The target is a YD repeat-containing protein from the bacterium Selenomonas ruminantium, and the stretch used here may be only one domain of it. YD repeats are short motifs, named for a tyrosine and an aspartate, found in long bacterial surface and secreted proteins. Every structure and every binding result below is computed; nothing has been measured in a laboratory.

The site is a mixed surface. Its aromatic and greasy residues include W41, L42, Y63, V87 and the prolines P86 and P88. Around them lie charged groups: D16, E39, E44, E57 and D84 are acidic, while K38, K45 and K70 are basic. The loop from T37 to W41 also offers exposed backbone, which a binder's side chains can hydrogen-bond to.

Target sequence: MKEINPDGLITTHTYDEQNQCIHTQDNLGGEVCYNYTKEGWLKEKKTKQSEGKWQVEACEYDYQGRVLRKTVNGQETRYWYKDDSPVPCAMRTPCGDEFRYEYDETILS

The binder is a nanobody, a single antibody domain that usually meets its target through three loops, CDR1, CDR2 and CDR3. Residues are numbered sequentially along the chain, not by an antibody scheme. In the starting design, CDR2 covers the T37–W41 loop, with R54 forming a salt bridge to the target's D16. CDR1 sits near W41, and CDR3 reaches toward E57, K70 and P86.

Starting design: EVQLVESGGGLVQPGGSLRLSCAASGSISSINYMAWYRQAPGKGRELVAGISSRGYTYYADSVKGRFTISRDNAKNTLYLQMNSLRPEDTAVYYCAFIEQTPFGEPPKVYWGQGTLVTVSS

In silico complex, binder last:
């Protein structure tokens, strides 16, 4: 599927059988690739940086769809959750800095 | 911005049925997971049921076989069919939508204001 933007940018999108975009390419050399879990959650996104170089972003999920880890070119951010809360209670950056979240009682995080 | 509005709560006798709805307004371009939570008096909020963007479902053991989660993709609406209701199902029920965020940001969760379900004779 092609889009023609007002500035003459042509963007082509490719979709899987679940109608989720798996590839985007434009006439200026931009390119993005996407890949999904069976549940439909973004598993990997590759964004073209320059010829032969890609930014690779990956996500891992638990059975509830909560993000456990995000990775950028091997640099990991990790998340932890308390009980059934859908919001993280803690995070660790790739540099090893740890951050704790505090939420009101109705969220129980 | 996304706003969630729950409806369908009320008073029902044990063994009765209710159908909860949660309608989303605003832009919801990347919702990974939709879920119902509940909070009974004096207890923490717990996950009741969830459904993925591709229809994979999860149910807490306490509600399996009695509750059915579903979604209407065209209306961006989440439903919970609650059958064979018991007094222990009495709680405020909340819907939650988990949106995939841009890289480098934590996941974003949208909550409704809640709808009260009371199961009492």
């Amino acid at each position: 599927m092609k889009e023609i933007n007002p500035d003459g940018l042509i963007t082509t999108h490719t979709y899987d059988e679940q109608n989720q975009c798996i590839h985007t390419q434009d006439n200026l050399g931009g390119e993005v690739c996407y890949n999904y879990t069976k549940e439909g959650w973004l598993k990997e996104k590759k964004t073209k940086q320059s010829e032969g170089k890609w930014q690779v972003e990956a996500c891992e999920y638990d059975y509830q769809g909560r993000v456990l880890r995000k990775t950028v070119n091997g640099q990991e951010t990790r998340y932890w959750y308390k009980d059934d809360s859908p919001v993280p209670c803690a995070m660790r950056t790739p540099c090893g800095d740890e951050f704790r979240y505090e939420y009101d009682e109705t969220i129980l995080s | 911005e996304v706003q969630l509005v729950e409806s369908g709560g009320g008073l029902v006798q044990p063994g009765g049925s209710l159908r909860l709805s949660c309608a989303a307004s605003g832009s919801i371009s990347s919702i990974n997971y939709m879920a119902w939570y509940r909070q009974a008096p004096g207890k923490g909020r717990e996950l009741v049921a969830g459904i993925s963007s591709r229809g994979y479902t999860y149910y807490a053991d306490s509600v399996k076989g009695r509750f059915t989660i579903s979604r209407d993709n065209a209306k961006n609406t989440l439903y919970l069919q609650m059958n064979s209701l018991r007094p222990e199902d009495t709680a405020v029920y909340y819907c939650a939508f988990i949106e995939q965020t841009p890289f480098g940001e934590p996941p974003k969760v949208y909550w409704g204001q809640g709808t009260l379900v009371t199961v009492s004779s």

The first design makes two substitutions in CDR2, S53N and Y58F. Due to this pair, the interaction is predicted to be reinforced, and the design becomes the incumbent. In the start, the side chain of S53 hydrogen-bonds to the backbone of the target's E39, and Y58 rests against Y63. Now N53 bonds to the backbone of G40 and also touches that glycine, while F58 covers both Y63 and Q64. A likely reason is that asparagine's longer polar side chain reaches further along the loop and phenylalanine suits a partly aromatic patch, but the two changes arrive together and neither can be credited alone.

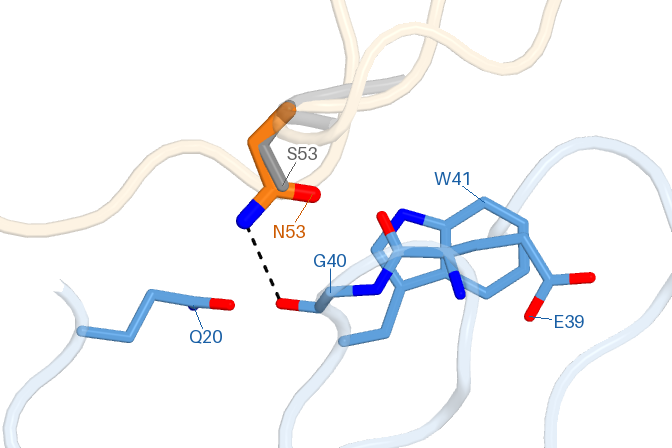
Close-up of S53N, with the old side chain in gray, the new one in orange and the target's Q20, E39, G40 and W41 in blue. Here and below, any dashes link polar atoms that lie close in one sampled model; only those that persist from model to model count as bonds in the text.

The next design changes CDR3 with T101D. The predicted change in binding is an increase, so D101 is carried forward. That is not obvious from the contacts. T101 hydrogen-bonds to the target's K70 through both its backbone and its side chain, and D101 keeps no steady contact at all. Its neighbors do more: Q100 bonds to the backbone of G65 and touches V67, and P102 meets L42. An acidic residue near a lysine may still help through charge at longer range, though the contacts don't show this directly.

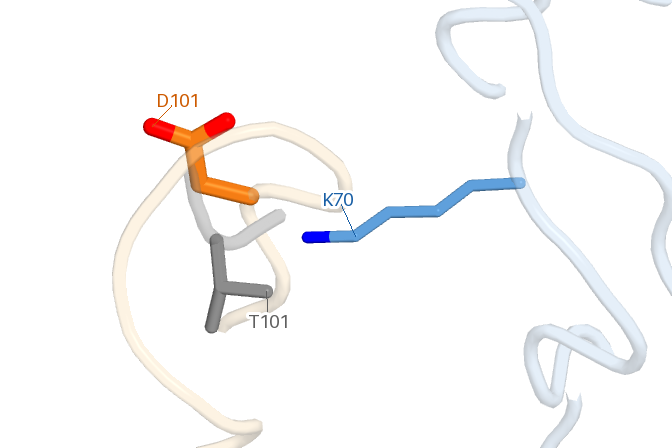
Close-up of T101D beside the target's K70.

Next comes R54S, at the CDR2 arginine. This binder is likely looser than the incumbent, so R54 stays. In the incumbent, R54 forms a salt bridge with the target's D16, hydrogen-bonds to Q20 and to the backbone of T37, and lies against Q18, E39 and G40. S54 keeps only a side-chain hydrogen bond to the backbone of E39. Serine is probably too short, and has no charge to offer D16.

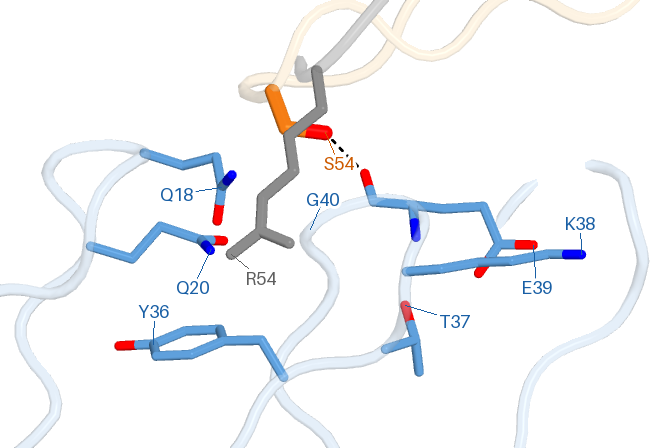
Close-up of R54S, with the target's Q18, Q20, Y36, T37, K38, E39 and G40.

The following design tries F58I, also in CDR2. Should it be adopted, the target is expected to be held more weakly, and F58 remains. The contact list doesn't change: F58 and I58 both rest against the target's Y63 and Q64. What differs is the kind of surface, and the loss of an aromatic ring beside a tyrosine is a plausible cause.

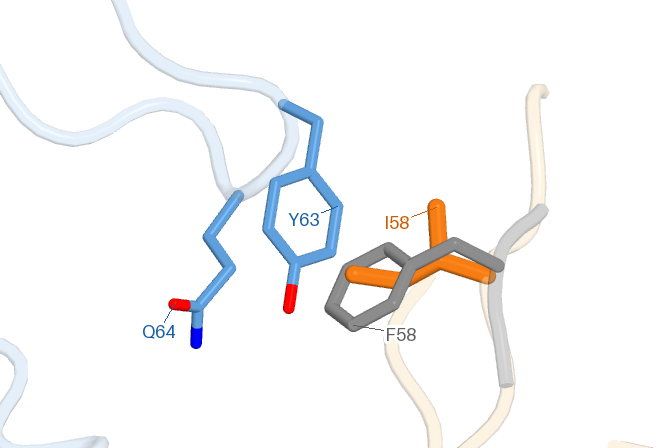
Close-up of F58I against the target's Y63 and Q64.

F103I makes a similar swap in CDR3. The predicted binding call is a loss, and the incumbent keeps F103. That phenylalanine is broadly buried, touching the target's L42, E44, K45, E57, A58, C59 and K70. I103 touches only K45 and E57, and Q100 also loses its hydrogen bond to the backbone of G65. The smaller side chain probably can't fill the space the ring occupies.

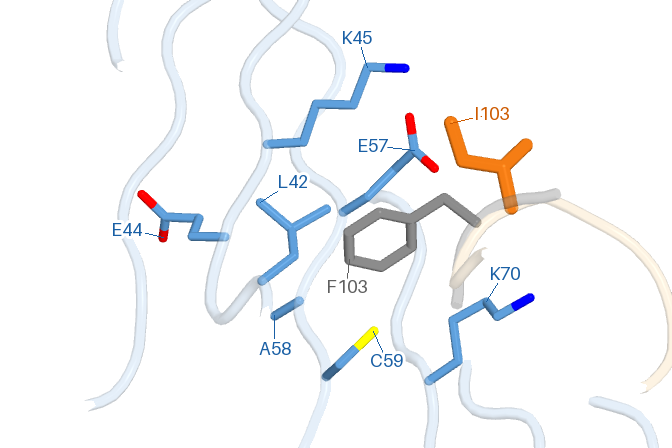
Close-up of F103I, with the target's L42, E44, K45, E57, A58, C59 and K70.

S52G then removes a small side chain from CDR2. On this substitution, predicted binding suffers badly, and S52 is retained. S52 hydrogen-bonds to the backbone of the target's E39 and sits against E39 and W41. G52 only grazes those two residues, and nearby N53 loses its hold on G40. Glycine has no side chain to make the bond, and it may also loosen the loop.

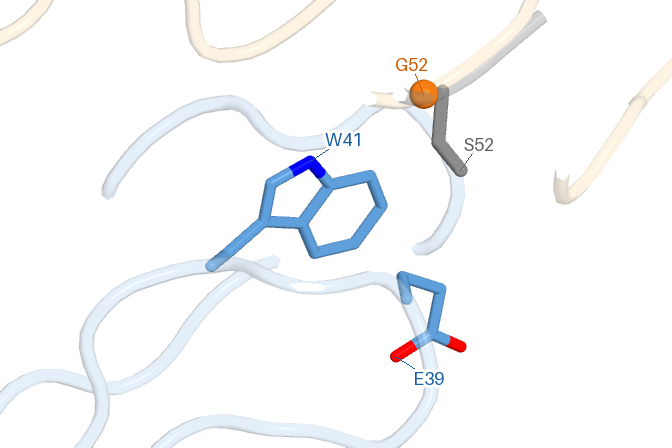
Close-up of S52G near the target's E39 and W41.

The next design pairs R54N in CDR2 with P102G in CDR3. Due to these substitutions, the interaction is predicted to be undermined, and neither is kept. N54 bonds to the backbone of the target's K38 and touches E39 and G40, but the links to D16, Q20 and T37 are gone. P102 had rested against L42 and C59, with a backbone hydrogen bond to K70; G102 makes only marginal contact. Both sites lose reach or bulk, so the blame can't be divided between them.

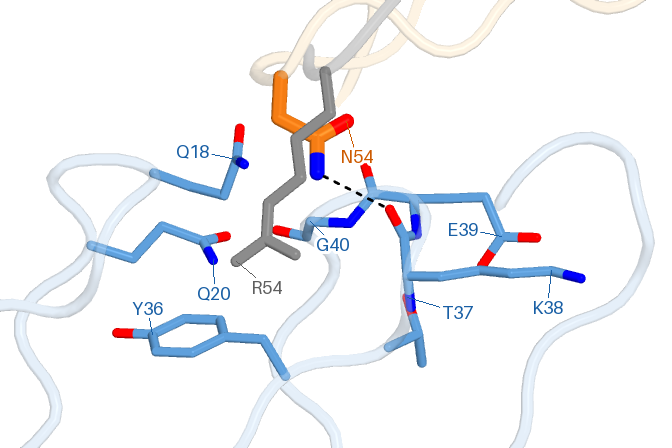
Close-up of R54N, with the target's Q18, Q20, Y36, T37, K38, E39 and G40.

P102I tests the CDR3 proline by itself. The predicted change in binding is a decrease, and P102 stays in the incumbent. I102 still meets the target's L42 but loses C59 and the backbone hydrogen bond to K70. Framework residue R45 gains contact with the target's I107, which evidently doesn't make up the difference in the prediction. Isoleucine is greasy enough for L42, so the trouble may lie in how its bulkier, more flexible form alters the loop.

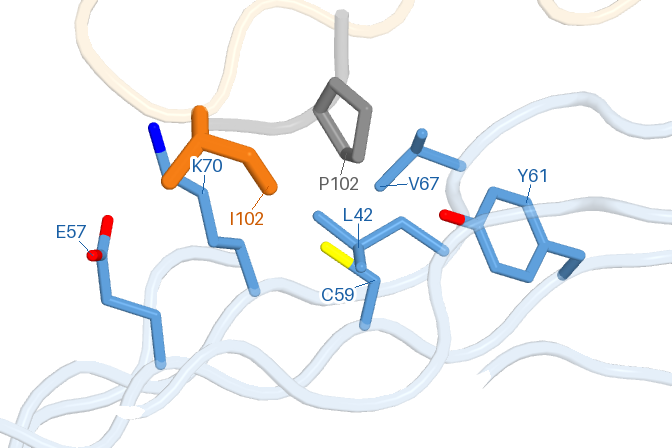
Close-up of P102I, with the target's L42, E57, C59, Y61, V67 and K70.

R54M puts a long, uncharged side chain at the CDR2 position. This binder is likely looser than the incumbent, which keeps its arginine. M54 still covers the target's Q18, E39 and G40, adds contact with Q20, and preserves the backbone-to-backbone hydrogen bond with E39. It can't form the salt bridge to D16 or the polar bonds to Q20 and T37. Length without charge seems not to be enough here.

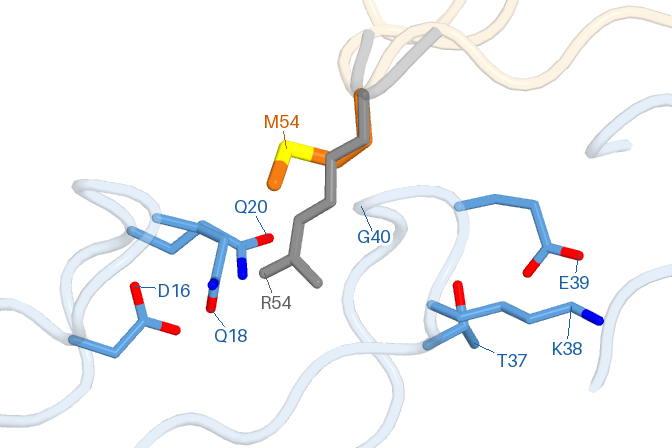
Close-up of R54M, with the target's D16, Q18, Q20, T37, K38, E39 and G40.

I98Q changes a CDR3 residue at the edge of the interface. Should it be adopted, the target is expected to be held more weakly, so I98 is kept. Neither version touches much: I98 brushes the target's P86, and Q98 brushes P86 and G65. Elsewhere, Q100 gives up its bond to the backbone of G65 and its contact with V67, while G104 gains a backbone hydrogen bond to K70. A polar side chain may suit the neighborhood of a proline less well, but the contacts give only a weak explanation.

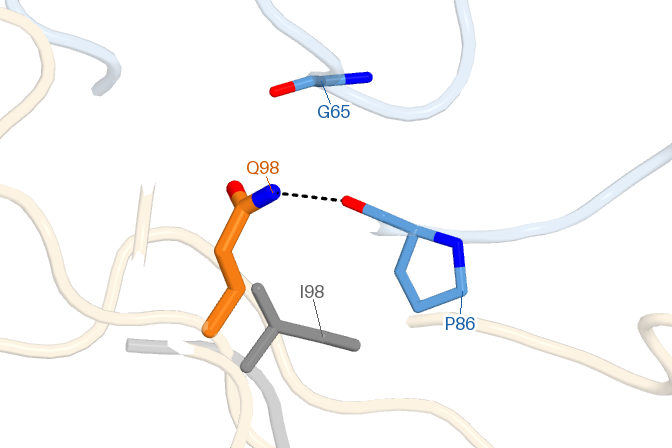
Close-up of I98Q near the target's G65 and P86.

Another CDR2 pair follows, S52N with Y56R. The predicted binding call is a loss, and a large one, so the incumbent is unchanged. There, S52 bonds to the backbone of the target's E39 and Y56 lies against K38 and E39. The model can't place the new pair reliably, so there are no trustworthy contacts to compare. Arginine does bring positive charge close to K38, which could be unfavorable, but the separate effects of the two changes remain unknown.

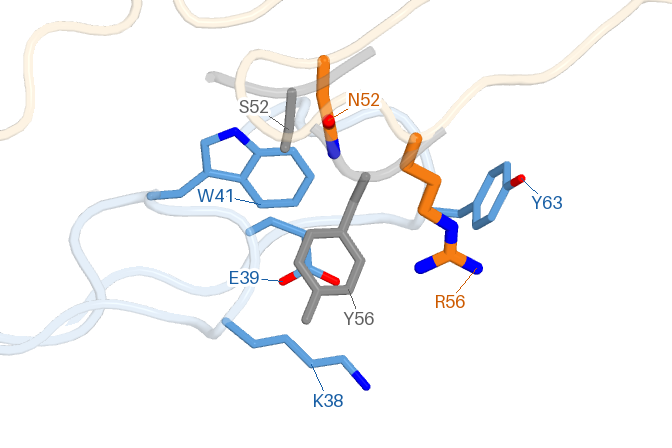
Close-up of S52N and Y56R, with the target's K38, E39, W41 and Y63.

R54K keeps the positive charge in CDR2 but changes its shape. On this substitution, predicted binding suffers, and R54 stays. K54 still rests against the target's Q18, E39 and G40 and keeps the backbone pairing with E39. The salt bridge to D16 and the hydrogen bonds to Q20 and T37 disappear. Lysine has fewer hydrogen-bonding groups than arginine, which probably makes it harder to serve several partners at once.

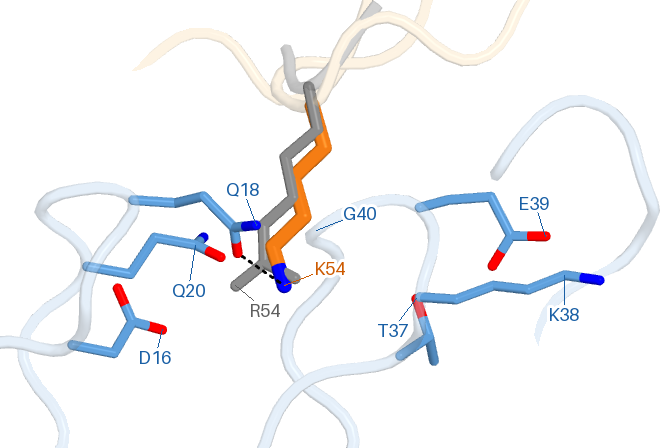
Close-up of R54K, with the target's D16, Q18, Q20, T37, K38, E39 and G40.

Y33R moves to CDR1. Due to this substitution, the interaction is predicted to be reinforced, and R33 joins the incumbent. Y33 touches only the target's Q64. R33 hydrogen-bonds to the backbone of both Q64 and G65 and lies against G65 and W41, while N32 and F58 also gain contact with W41. There are costs: Y37 loses its bond to the backbone of D84, and P102 loses its backbone bond to K70. The long, polar arginine probably gains by meeting exposed backbone that tyrosine leaves unsatisfied.

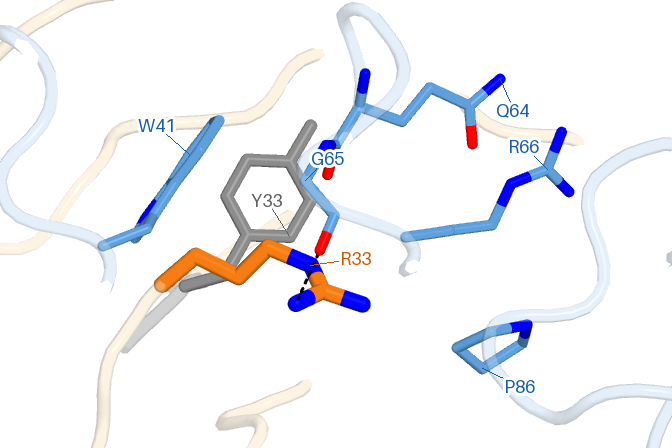
Close-up of Y33R, with the target's W41, Q64, G65, R66 and P86.

With R33 in place, the next design tries R54Y. The predicted change in binding is a decrease, so R54 is retained. Y54 touches only the target's Q18, losing the salt bridge to D16 and every hydrogen bond R54 made. N32 and R33 also lose their contact with W41. An aromatic ring can't replace arginine's charge beside an aspartate.

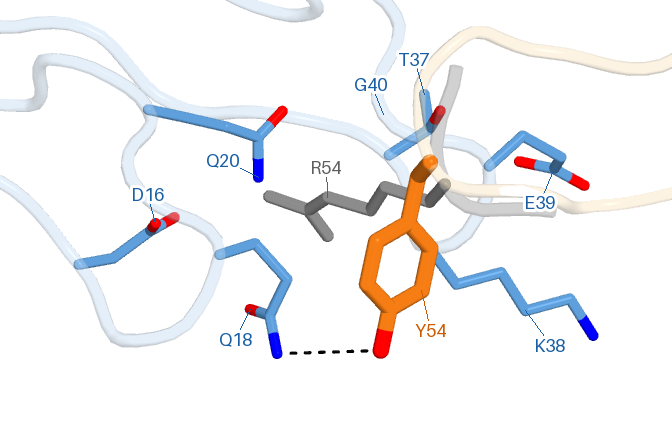
Close-up of R54Y, with the target's D16, Q18, Q20, T37, K38, E39 and G40.

R54T offers a small polar side chain instead. This binder is likely looser than the incumbent, and R54 stays once more. T54 hydrogen-bonds to the backbone of the target's E39 and touches E39 and G40, but doesn't reach D16, Q18, Q20 or T37. I98 and P107 pick up contacts with P86 and V87. As with serine, short length and lack of charge are the likely problem.

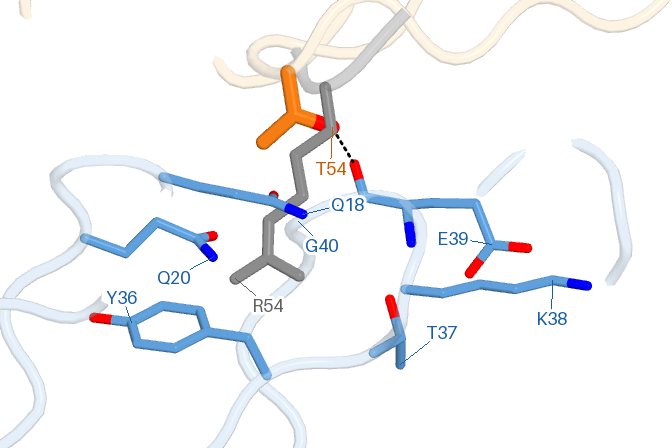
Close-up of R54T, with the target's Q18, Q20, Y36, T37, K38, E39 and G40.

R33H returns to CDR1. Should it be adopted, the target is expected to be held more weakly, so R33 is kept. H33 still bonds to the backbone of the target's Q64 and touches G65, but it loses the bond to G65's backbone and the contact with W41. P102 regains its backbone bond to K70. Histidine's shorter side chain probably can't span the same stretch.

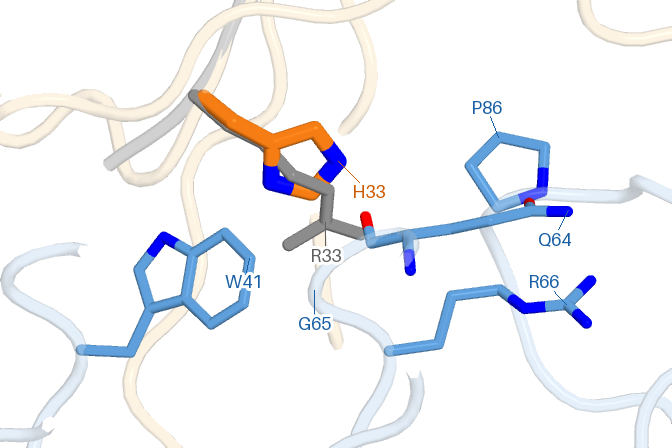
Close-up of R33H, with the target's W41, Q64, G65, R66 and P86.

The last design combines N53S and F58Y in CDR2, restoring the starting residues at both positions. The predicted binding call is a loss, and the incumbent stands. S53 only skims the target's Q20, E39 and G40, without N53's bond to the G40 backbone. Y58 gains a hydrogen bond to the backbone of Q64 but gives up W41, which N32 also loses. The smaller serine may explain part of this, but the two changes are again inseparable.

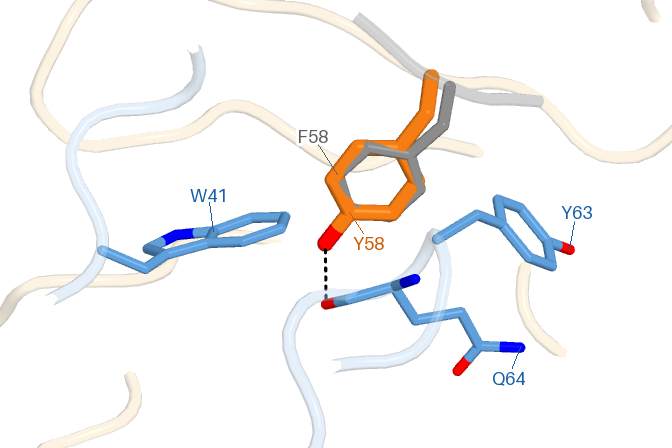
Close-up of F58Y, with the target's W41, Y63 and Q64.

The overall best is therefore the design that arose with Y33R. It carries S53N, Y58F, T101D and Y33R, and is predicted to bind far better than the start.

Final design: EVQLVESGGGLVQPGGSLRLSCAASGSISSINRMAWYRQAPGKGRELVAGISNRGYTFYADSVKGRFTISRDNAKNTLYLQMNSLRPEDTAVYYCAFIEQDPFGEPPKVYWGQGTLVTVSS

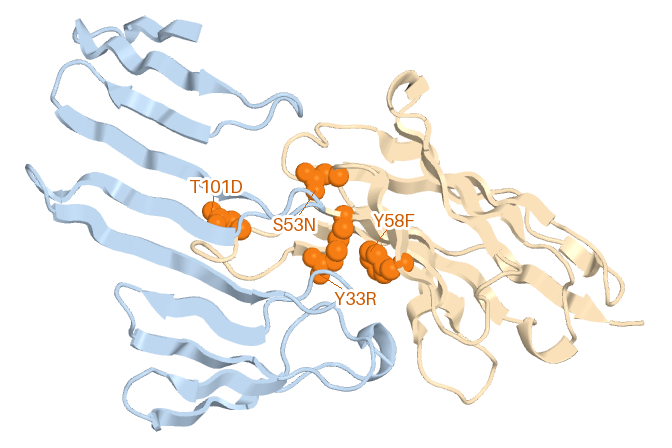
The whole final complex, with the target in pale blue, the binder in pale orange and the side chains that differ from the start as orange spheres.

What does this target want from a binder? The predictions favor a CDR2 that grips the T37–W41 loop. Position 54 is the clearest case: arginine is preferred over serine, methionine, lysine, tyrosine and threonine, each tried alone, and asparagine also fares worse, though alongside P102G. Neither charge nor length seems sufficient; what the alternatives all lack is arginine's combined hold on D16, Q20 and the T37 backbone. Position 52 wants a small side chain that can hydrogen-bond to E39's backbone, and glycine is best avoided. Asparagine there was tried only with Y56R, so that warning belongs to the pair.

At position 58, the predictions favor aromatic phenylalanine over isoleucine. Its advantage over tyrosine appears only together with asparagine at 53, so the two are best kept as a pair. In CDR1, position 33 favors a long side chain that can reach the backbone of Q64 and G65, with arginine preferred over both tyrosine and histidine.

In CDR3, position 103 calls for a large aromatic side chain to fill the pocket around L42, E57 and C59. Proline is favored over isoleucine at 102, and isoleucine over glutamine at 98, though the reasons there are less certain. Aspartate is favored over threonine at 101, near K70, despite making no steady contact. That last result is a useful caution: a contact list helps explain a prediction, but it doesn't always account for it.